# Fitting a minibinder to ribosomal protein L12

How do you cover an oily surface that is hemmed in by charges? That is the problem posed by this site on 50S ribosomal protein L12 from Actinomycetes. Its helices display leucines, valines and isoleucines among lysines, arginines and acidic side chains, and a partner has to accommodate them all.

Here is the target, which may be just one domain of the protein: MGIFGPNKYDLLETRVRRLEALVAQLAAGESVDVSPGGLAGLHPDARSQAQLLKQQGKAIQAIKFVREQTGLGLREAKELVDGL

And here is our starting minibinder, 94 residues long: DDDDDEEKEEIRELMKMAKPAVKSLVKRVASGGFDDEARKKILDYAEEILIIIMIIIEKLRKLEDKEFAEKMLDQLEKHLDIIEPAIEILMKKQ

Co-folded model of the target and the binder:
């Protein structure tokens, strides 16, 4: 149990993770199983676009783009963009 | 301090992205066309919303200003209250 018991961060995160699982189930048969190998898993053109978005101060758009290109989980896509 | 202000601005940007995405999800689910193309677009919007919300939760967990964080969590909860039934409608096969 955390400092405040099941705090609201954990409660909402649990709801998000359940919804992520439902969305993945609905997309059954859609193959986006790309190994999240950092920059190695991102096509060079897509990497350049993500870097451009980041340079423009559009980090959220860069994260969205990377998730769209790679199928990575949210945290993994953010880590990839942070590393650019 | 200055780090909190920068994080708050990033959070505000994410909140601005979340609201119209939630509206678009509801609109597409309400339109009732669930062929493969419509289904893919609805799932894309749902994915975008979940990305935004998860990032916001992660940033709010680290924020020192807990009053601001609580206000943002309340807004996120309202978004999830809307999103969850919309996704569950997609789960039902007609």
């Amino acid at each position: 149990m955390g400092i405040f018991g099941p705090n609201k961060y954990d409660l909402l995160e649990t709801r998000v993770r359940r919804l992520e699982a439902l969305v993945a189930q609905l997309a059954a048969g859609e193959s986006v199983d790309v190994s999240p190998g950092g920059l190695a898993g991102l096509h060079p053109d897509a990497r350049s676009q993500a870097q451009l978005l980041k340079q423009q101060g559009k980090a959220i758009q860069a994260i969205k783009f990377v998730r769209e290109q790679t199928g990575l989980g949210l945290r993994e896509a953010k880590e990839l963009v942070d590393g650019l | 301090d200055d780090d909190d202000d920068e994080e708050k601005e990033e959070i505000r940007e994410l909140m601005k992205m979340a609201k119209p995405a939630v509206k678009s999800l509801v609109k597409r689910v309400a339109s009732g066309g669930f062929d493969d193309e419509a289904r893919k677009k609805i799932l894309d919007y749902a994915e975008e919303i979940l990305i935004i919300i998860m990032i916001i939760i992660e940033k709010l967990r680290k924020l020192e200003d807990k009053e601001f964080a609580e206000k943002m969590l309340d807004q996120l909860e309202k978004h999830l209250d809307i999103i969850e039934p919309a996704i569950e409608i997609l789960m039902k096969k007609q």

Every structure and outcome you will meet is a computer prediction, with no experiment behind it. The binder engages the target mainly through its second and third helices. In each round, a script mutates the best design so far, which I'll call the reference, and we compare the two.

## Round 1: Met17Lys and Glu48Asp

What Met17Lys and Glu48Asp do, basically, is leave predicted binding about as it was. In the binder's first helix, Lys17 gives up methionine's contact with target Ile60. In the second, the shorter Asp48 still forms a salt bridge with target Lys64. Two nearby hydrophobic contacts also disappear, at no evident cost. We keep the starting design.

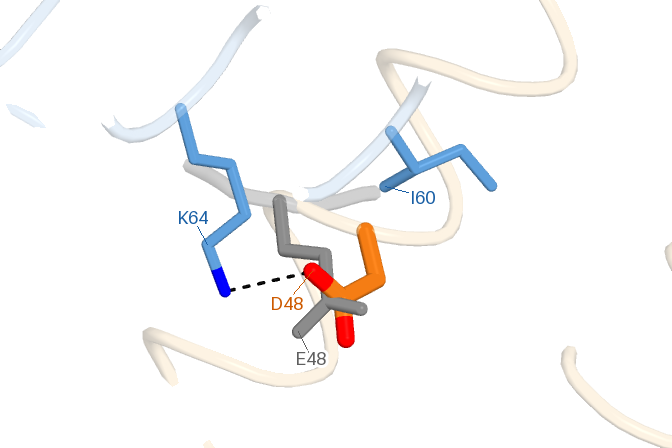
Glu48Asp beside target Ile60 and Lys64, with the old side chain gray, the new one orange and target residues blue. These views use one predicted model apiece and draw its polar contacts as dashes; the discussion ignores those that don't recur across predictions.

## Round 2: Glu88Met

What is modeled in this case is Glu88Met, in the third helix, and it appears to leave binding essentially unaffected. A salt bridge to target Arg18 is traded for hydrophobic contact with target Leu22, plausibly an even exchange. The reference stays.

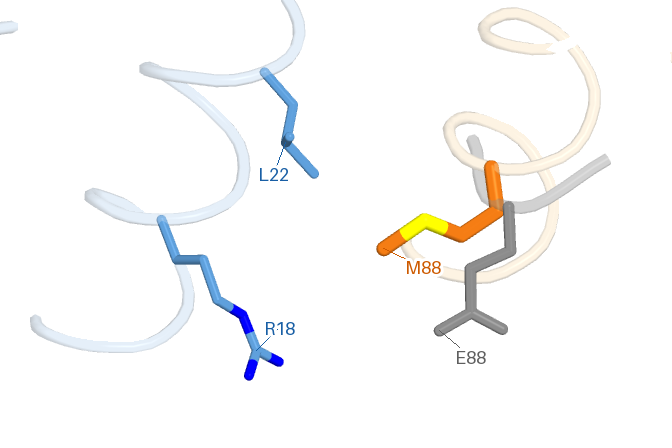
Glu88Met with target Arg18 and Leu22.

## Round 3: Glu77Ala

My guess from the prediction is that Glu77Ala leaves binding about the same. This third-helix glutamate lies against target Lys8 and Leu12 and pairs with the lysine's charge, whereas alanine only grazes target Leu12 and Arg15. New contacts along the binder's second helix may compensate. We don't keep it.

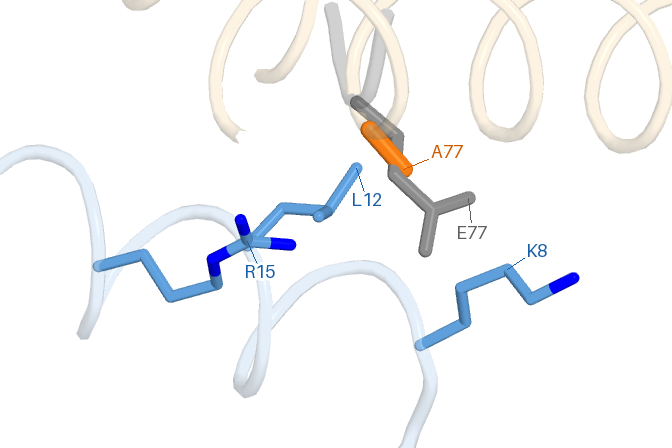
Glu77Ala near target Lys8, Leu12 and Arg15.

## Round 4: Leu50Asn

I'd call Leu50Asn a predicted winner for binding the target. In the second helix, leucine touches target Leu19, while asparagine touches both Leu19 and Val16. Binder Glu77 also gains a salt bridge to target Arg15. A polar amide is an odd partner for hydrophobic residues, so perhaps its smaller size lets the helices settle better. This becomes the reference.

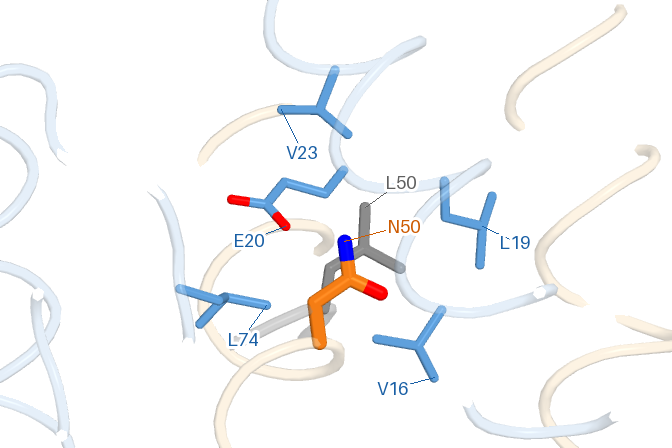
Leu50Asn among target Val16, Leu19, Glu20, Val23 and Leu74.

## Round 5: Glu47Lys and Gln94Lys

What Glu47Lys and Gln94Lys do together is reduce predicted binding. Position 47, in the second helix, loses its salt bridge to target Arg67 and rests against target Val23 instead. At the binder's tip, Lys94 makes fuller contact with target Leu26, but binder Ile51 loses target Ile60 and Ile63. I suspect the charge reversal near Arg67, though we can't separate the mutations. Both are dropped.

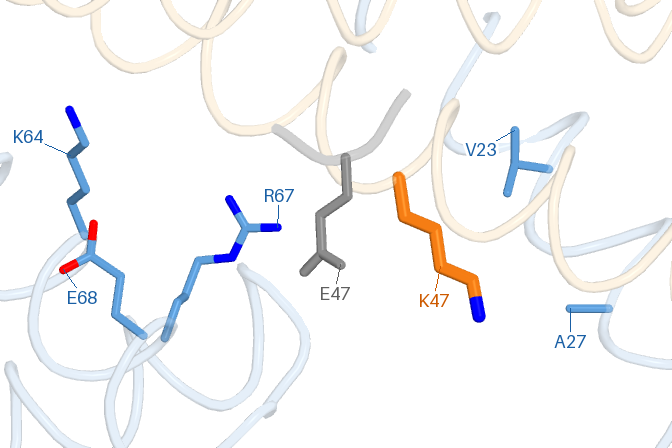
Glu47Lys with target Val23, Ala27, Lys64, Arg67 and Glu68.

## Round 6: Met54Leu

Here we model Met54Leu, and binding appears largely unaffected. This second-helix residue keeps its contacts with target Glu13 and Val16, and the branched leucine adds target Leu74. Meanwhile, binder Glu58 loses its salt bridge to target Lys78, which may cancel any benefit. The reference is unchanged.

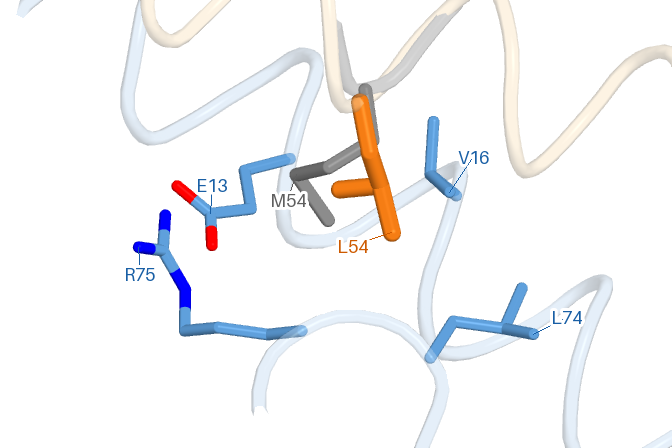
Met54Leu among target Glu13, Val16, Leu74 and Arg75.

## Round 7: Glu47Asp

Going by the model, my guess is that Glu47Asp leaves binding much as before. Aspartate no longer touches target Lys64 or crowds target Glu68, but it retains the salt bridge to target Arg67. Binder Arg39 loses its hydrogen bond to the backbone of target Leu26. Charge seems to matter more than length at position 47, and we stay with glutamate.

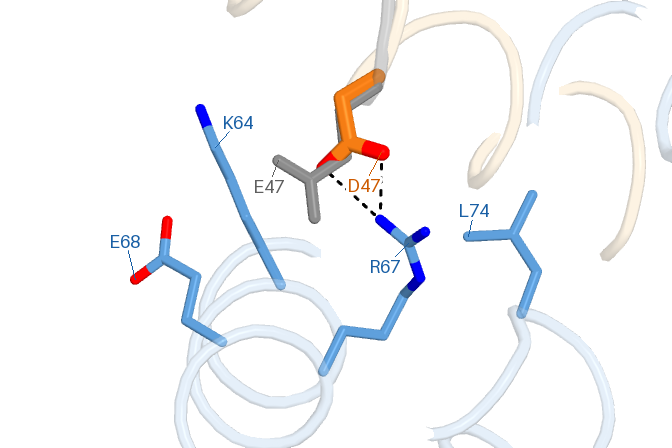
Glu47Asp beside target Lys64, Arg67, Glu68 and Leu74.

## Round 8: Glu58Asp

I'd call Glu58Asp a winner for computed binding. Both acids, at this spot in the second helix, form a salt bridge with target Lys78. Aspartate even sits near the like charges of target Glu13 and Asp82. However, binder Met54 now reaches target Arg75, and binder Ile57 reaches target Glu13, suggesting that the shorter acid allows a closer fit. We carry it forward.

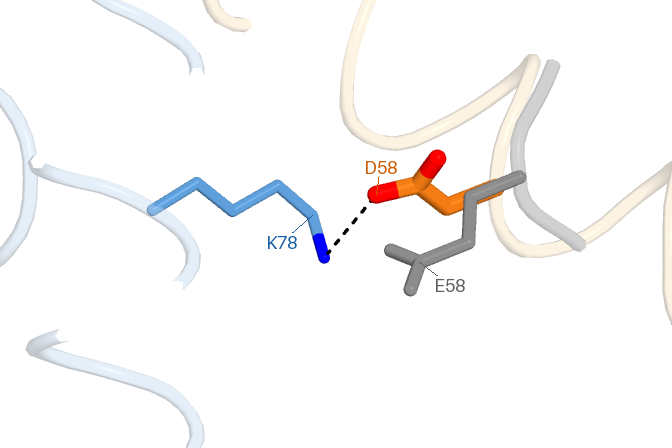
Glu58Asp next to target Lys78.

## Round 9: Arg39Asp and Leu60Tyr

What Arg39Asp and Leu60Tyr do, basically, is weaken modeled binding. At one end of the second helix, Asp39 loses arginine's hydrogen bond to the backbone of target Leu26. At the other, Tyr60 touches target Tyr9 as leucine did, but binder Ile57 and Arg61 lose their contacts with that ring. The bulkier side chain may displace them, although either mutation could be responsible. Neither is kept.

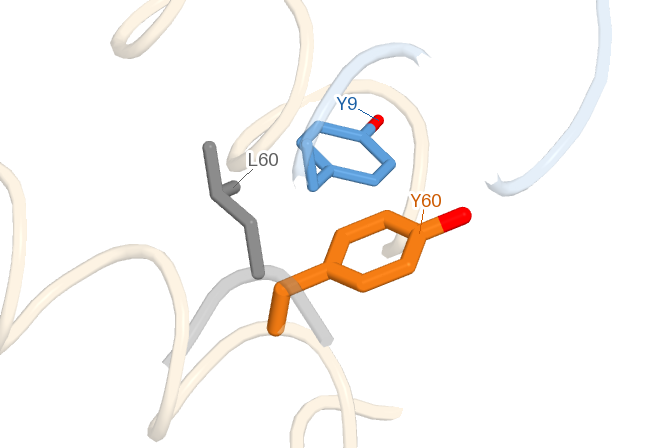
Leu60Tyr beside target Tyr9.

## Round 10: Met54Leu and Ile57Leu

What is modeled now is Met54Leu with Ile57Leu, and the pair appears to enhance binding. Leu54 adds target Val16 to methionine's partners, Glu13, Leu74 and Arg75. One turn along, Leu57 touches the same target residues as isoleucine: Tyr9, Leu12 and Glu13. Met54Leu alone was neutral on an earlier reference, so the gain could reflect Leu57, the combination, or the presence of binder Asp58. Both leucines join the reference.

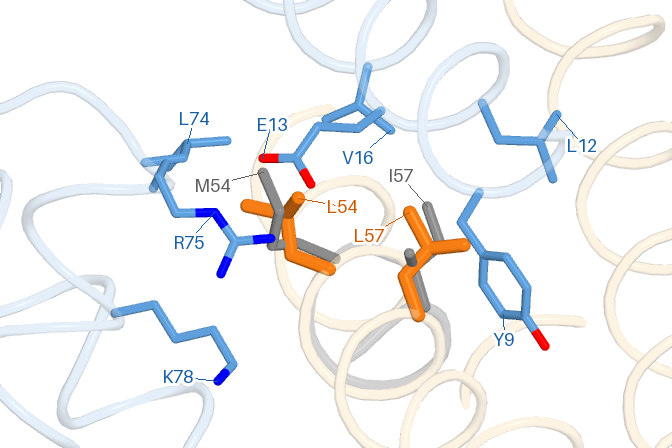
Met54Leu and Ile57Leu with target Tyr9, Leu12, Glu13, Val16, Leu74, Arg75 and Lys78.

## Round 11: Gly33Asp and Ala69Lys

My guess is that Gly33Asp with Ala69Lys strengthens binding, as the model predicts. Position 33, in a loop, has no lasting target contact before or after. Position 69, in the third helix, loses a faint touch on target Tyr9. Elsewhere, binder Asp44 gains a salt bridge to target Lys64. Direct contacts don't explain this result, so the effect may be indirect. We keep both.

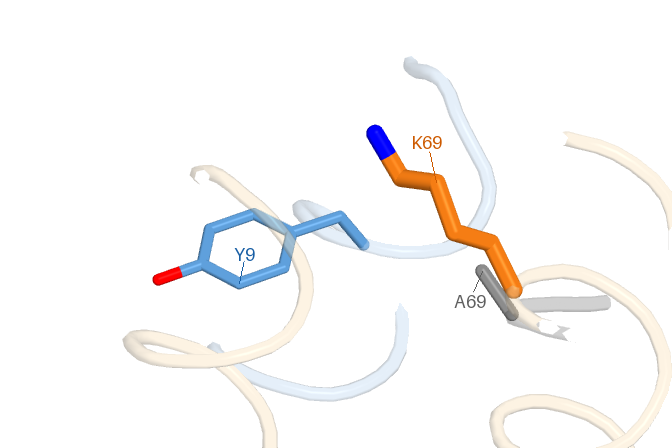
Ala69Lys near target Tyr9.

## Round 12: Leu80His

I'd call Leu80His a heavy loser for predicted binding. This third-helix leucine nestles against target Leu12, Arg15 and Val16. Histidine touches all three and target Leu19 too, while binder Asp44 loses its bridge to target Lys64. A rigid, polar ring probably suits this oily patch poorly, however much it touches. Leucine stays.

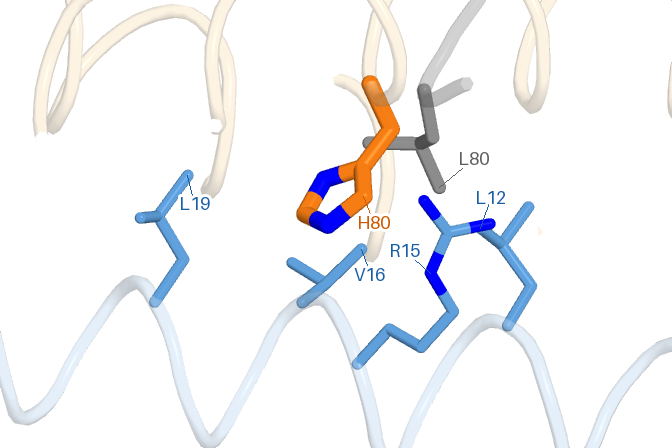
Leu80His among target Leu12, Arg15, Val16 and Leu19.

## Round 13: Asp58Glu

What Asp58Glu does is sharply reduce predicted binding. In the current reference, aspartate forms salt bridges with both target Arg75 and Lys78. Glutamate keeps only the Lys78 bridge, and binder Leu54 loses contact with target Leu74. This agrees with round 8: one extra methylene seems to spoil the local fit. We retain aspartate.

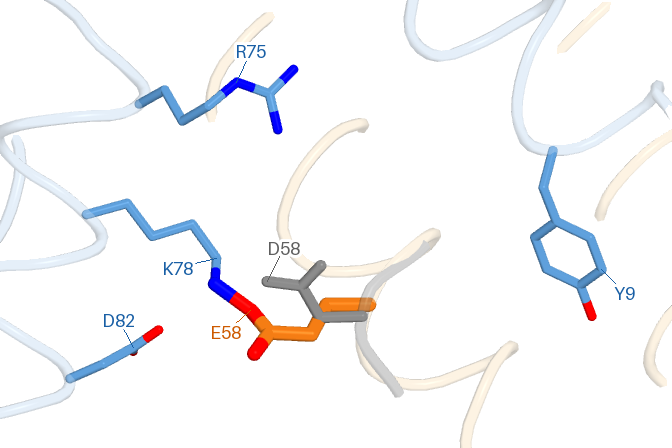
Asp58Glu with target Tyr9, Arg75, Lys78 and Asp82.

## Round 14: Ile87Leu

The modeled change here is Ile87Leu, which appears to make little difference to binding. Isoleucine, in the third helix, rests on target Leu19 and Leu22. Leucine brushes more lightly over those two, plus target Val23 and Leu26. This stretch seems to tolerate either hydrophobic shape, and the reference stands.

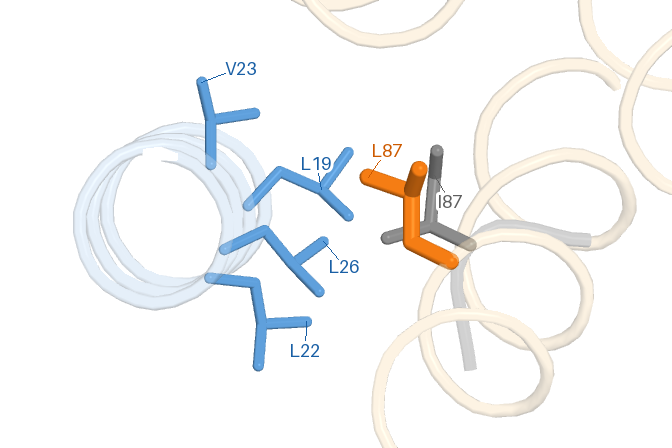
Ile87Leu facing target Leu19, Leu22, Val23 and Leu26.

## Round 15: Arg39Ala and Ile51Phe

My guess from the computation is that Arg39Ala with Ile51Phe weakens binding severely. Beforehand, binder Arg39 hydrogen-bonds to the backbone of target Leu26, and binder Ile51 sits among target Ile60, Ile63, Lys64 and Leu74. Afterward, the model cannot place the binder reliably, so we have no new contacts to read. I suspect phenylalanine is too large, since that hydrogen bond vanished harmlessly in round 7, but neither mutation is tested alone. Both are discarded.

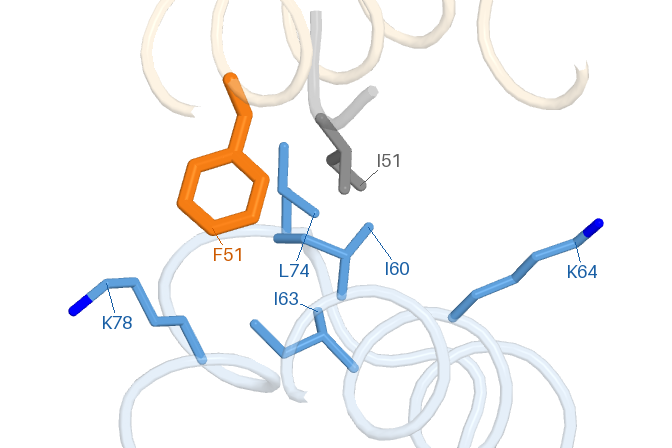
Ile51Phe with target Ile60, Ile63, Lys64, Leu74 and Lys78.

## Round 16: Glu48Thr and Met91Lys

I'd call Glu48Thr with Met91Lys a predicted winner for binding. By now, binder Glu48 only skims target Ile60, whereas threonine forms a hydrogen bond to target Lys64. Near the end of the third helix, Lys91 preserves methionine's contacts with target Leu22 and Leu26, presumably through its hydrocarbon stem. The hydrogen bond is an appealing explanation, but the credit belongs to the pair. Both are kept.

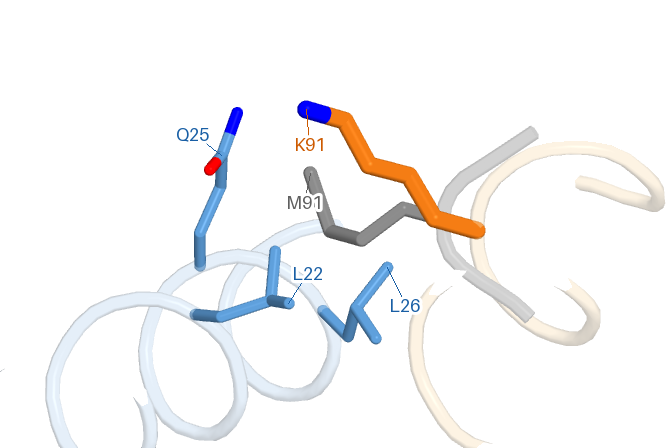
Met91Lys beside target Leu22, Gln25 and Leu26.

## What this target wants

The best design overall comes from round 16, with a confidently modeled interface and far better predicted binding than the start. It carries Gly33Asp, Glu48Thr, Leu50Asn, Met54Leu, Ile57Leu, Glu58Asp, Ala69Lys and Met91Lys.

Here is its sequence: DDDDDEEKEEIRELMKMAKPAVKSLVKRVASGDFDDEARKKILDYAETINIIILIILDKLRKLEDKEFKEKMLDQLEKHLDIIEPAIEILKKKQ

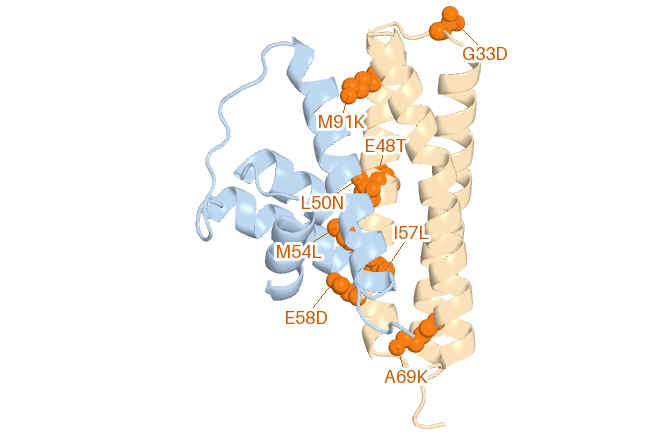
The final complex, with the target pale blue, the binder pale orange and side chains that differ from the start as orange spheres.

The predictions favor an aliphatic core of moderate size. Binder Ile51 sits among target Ile60, Ile63 and Leu74, while binder leucines 54, 57 and 80 cover the patch around target Leu12 and Val16. Binder position 87 accepts isoleucine or leucine, and position 50 prefers the smaller asparagine to leucine.

Around that core, they favor acids facing the target's positive charges: specifically aspartate at binder position 58, for target Arg75 and Lys78, and either acid at position 47, for target Arg67. Binder Thr48 offers a hydrogen bond to target Lys64. The salt bridges from binder positions 77 and 88 look individually dispensable.

The predictions argue most clearly against histidine at binder position 80 and glutamate at 58. With less certainty, because these changes came in pairs, they also discourage lysine at 47, aromatic bulk at 51 or 60, and replacing the binder's Arg39.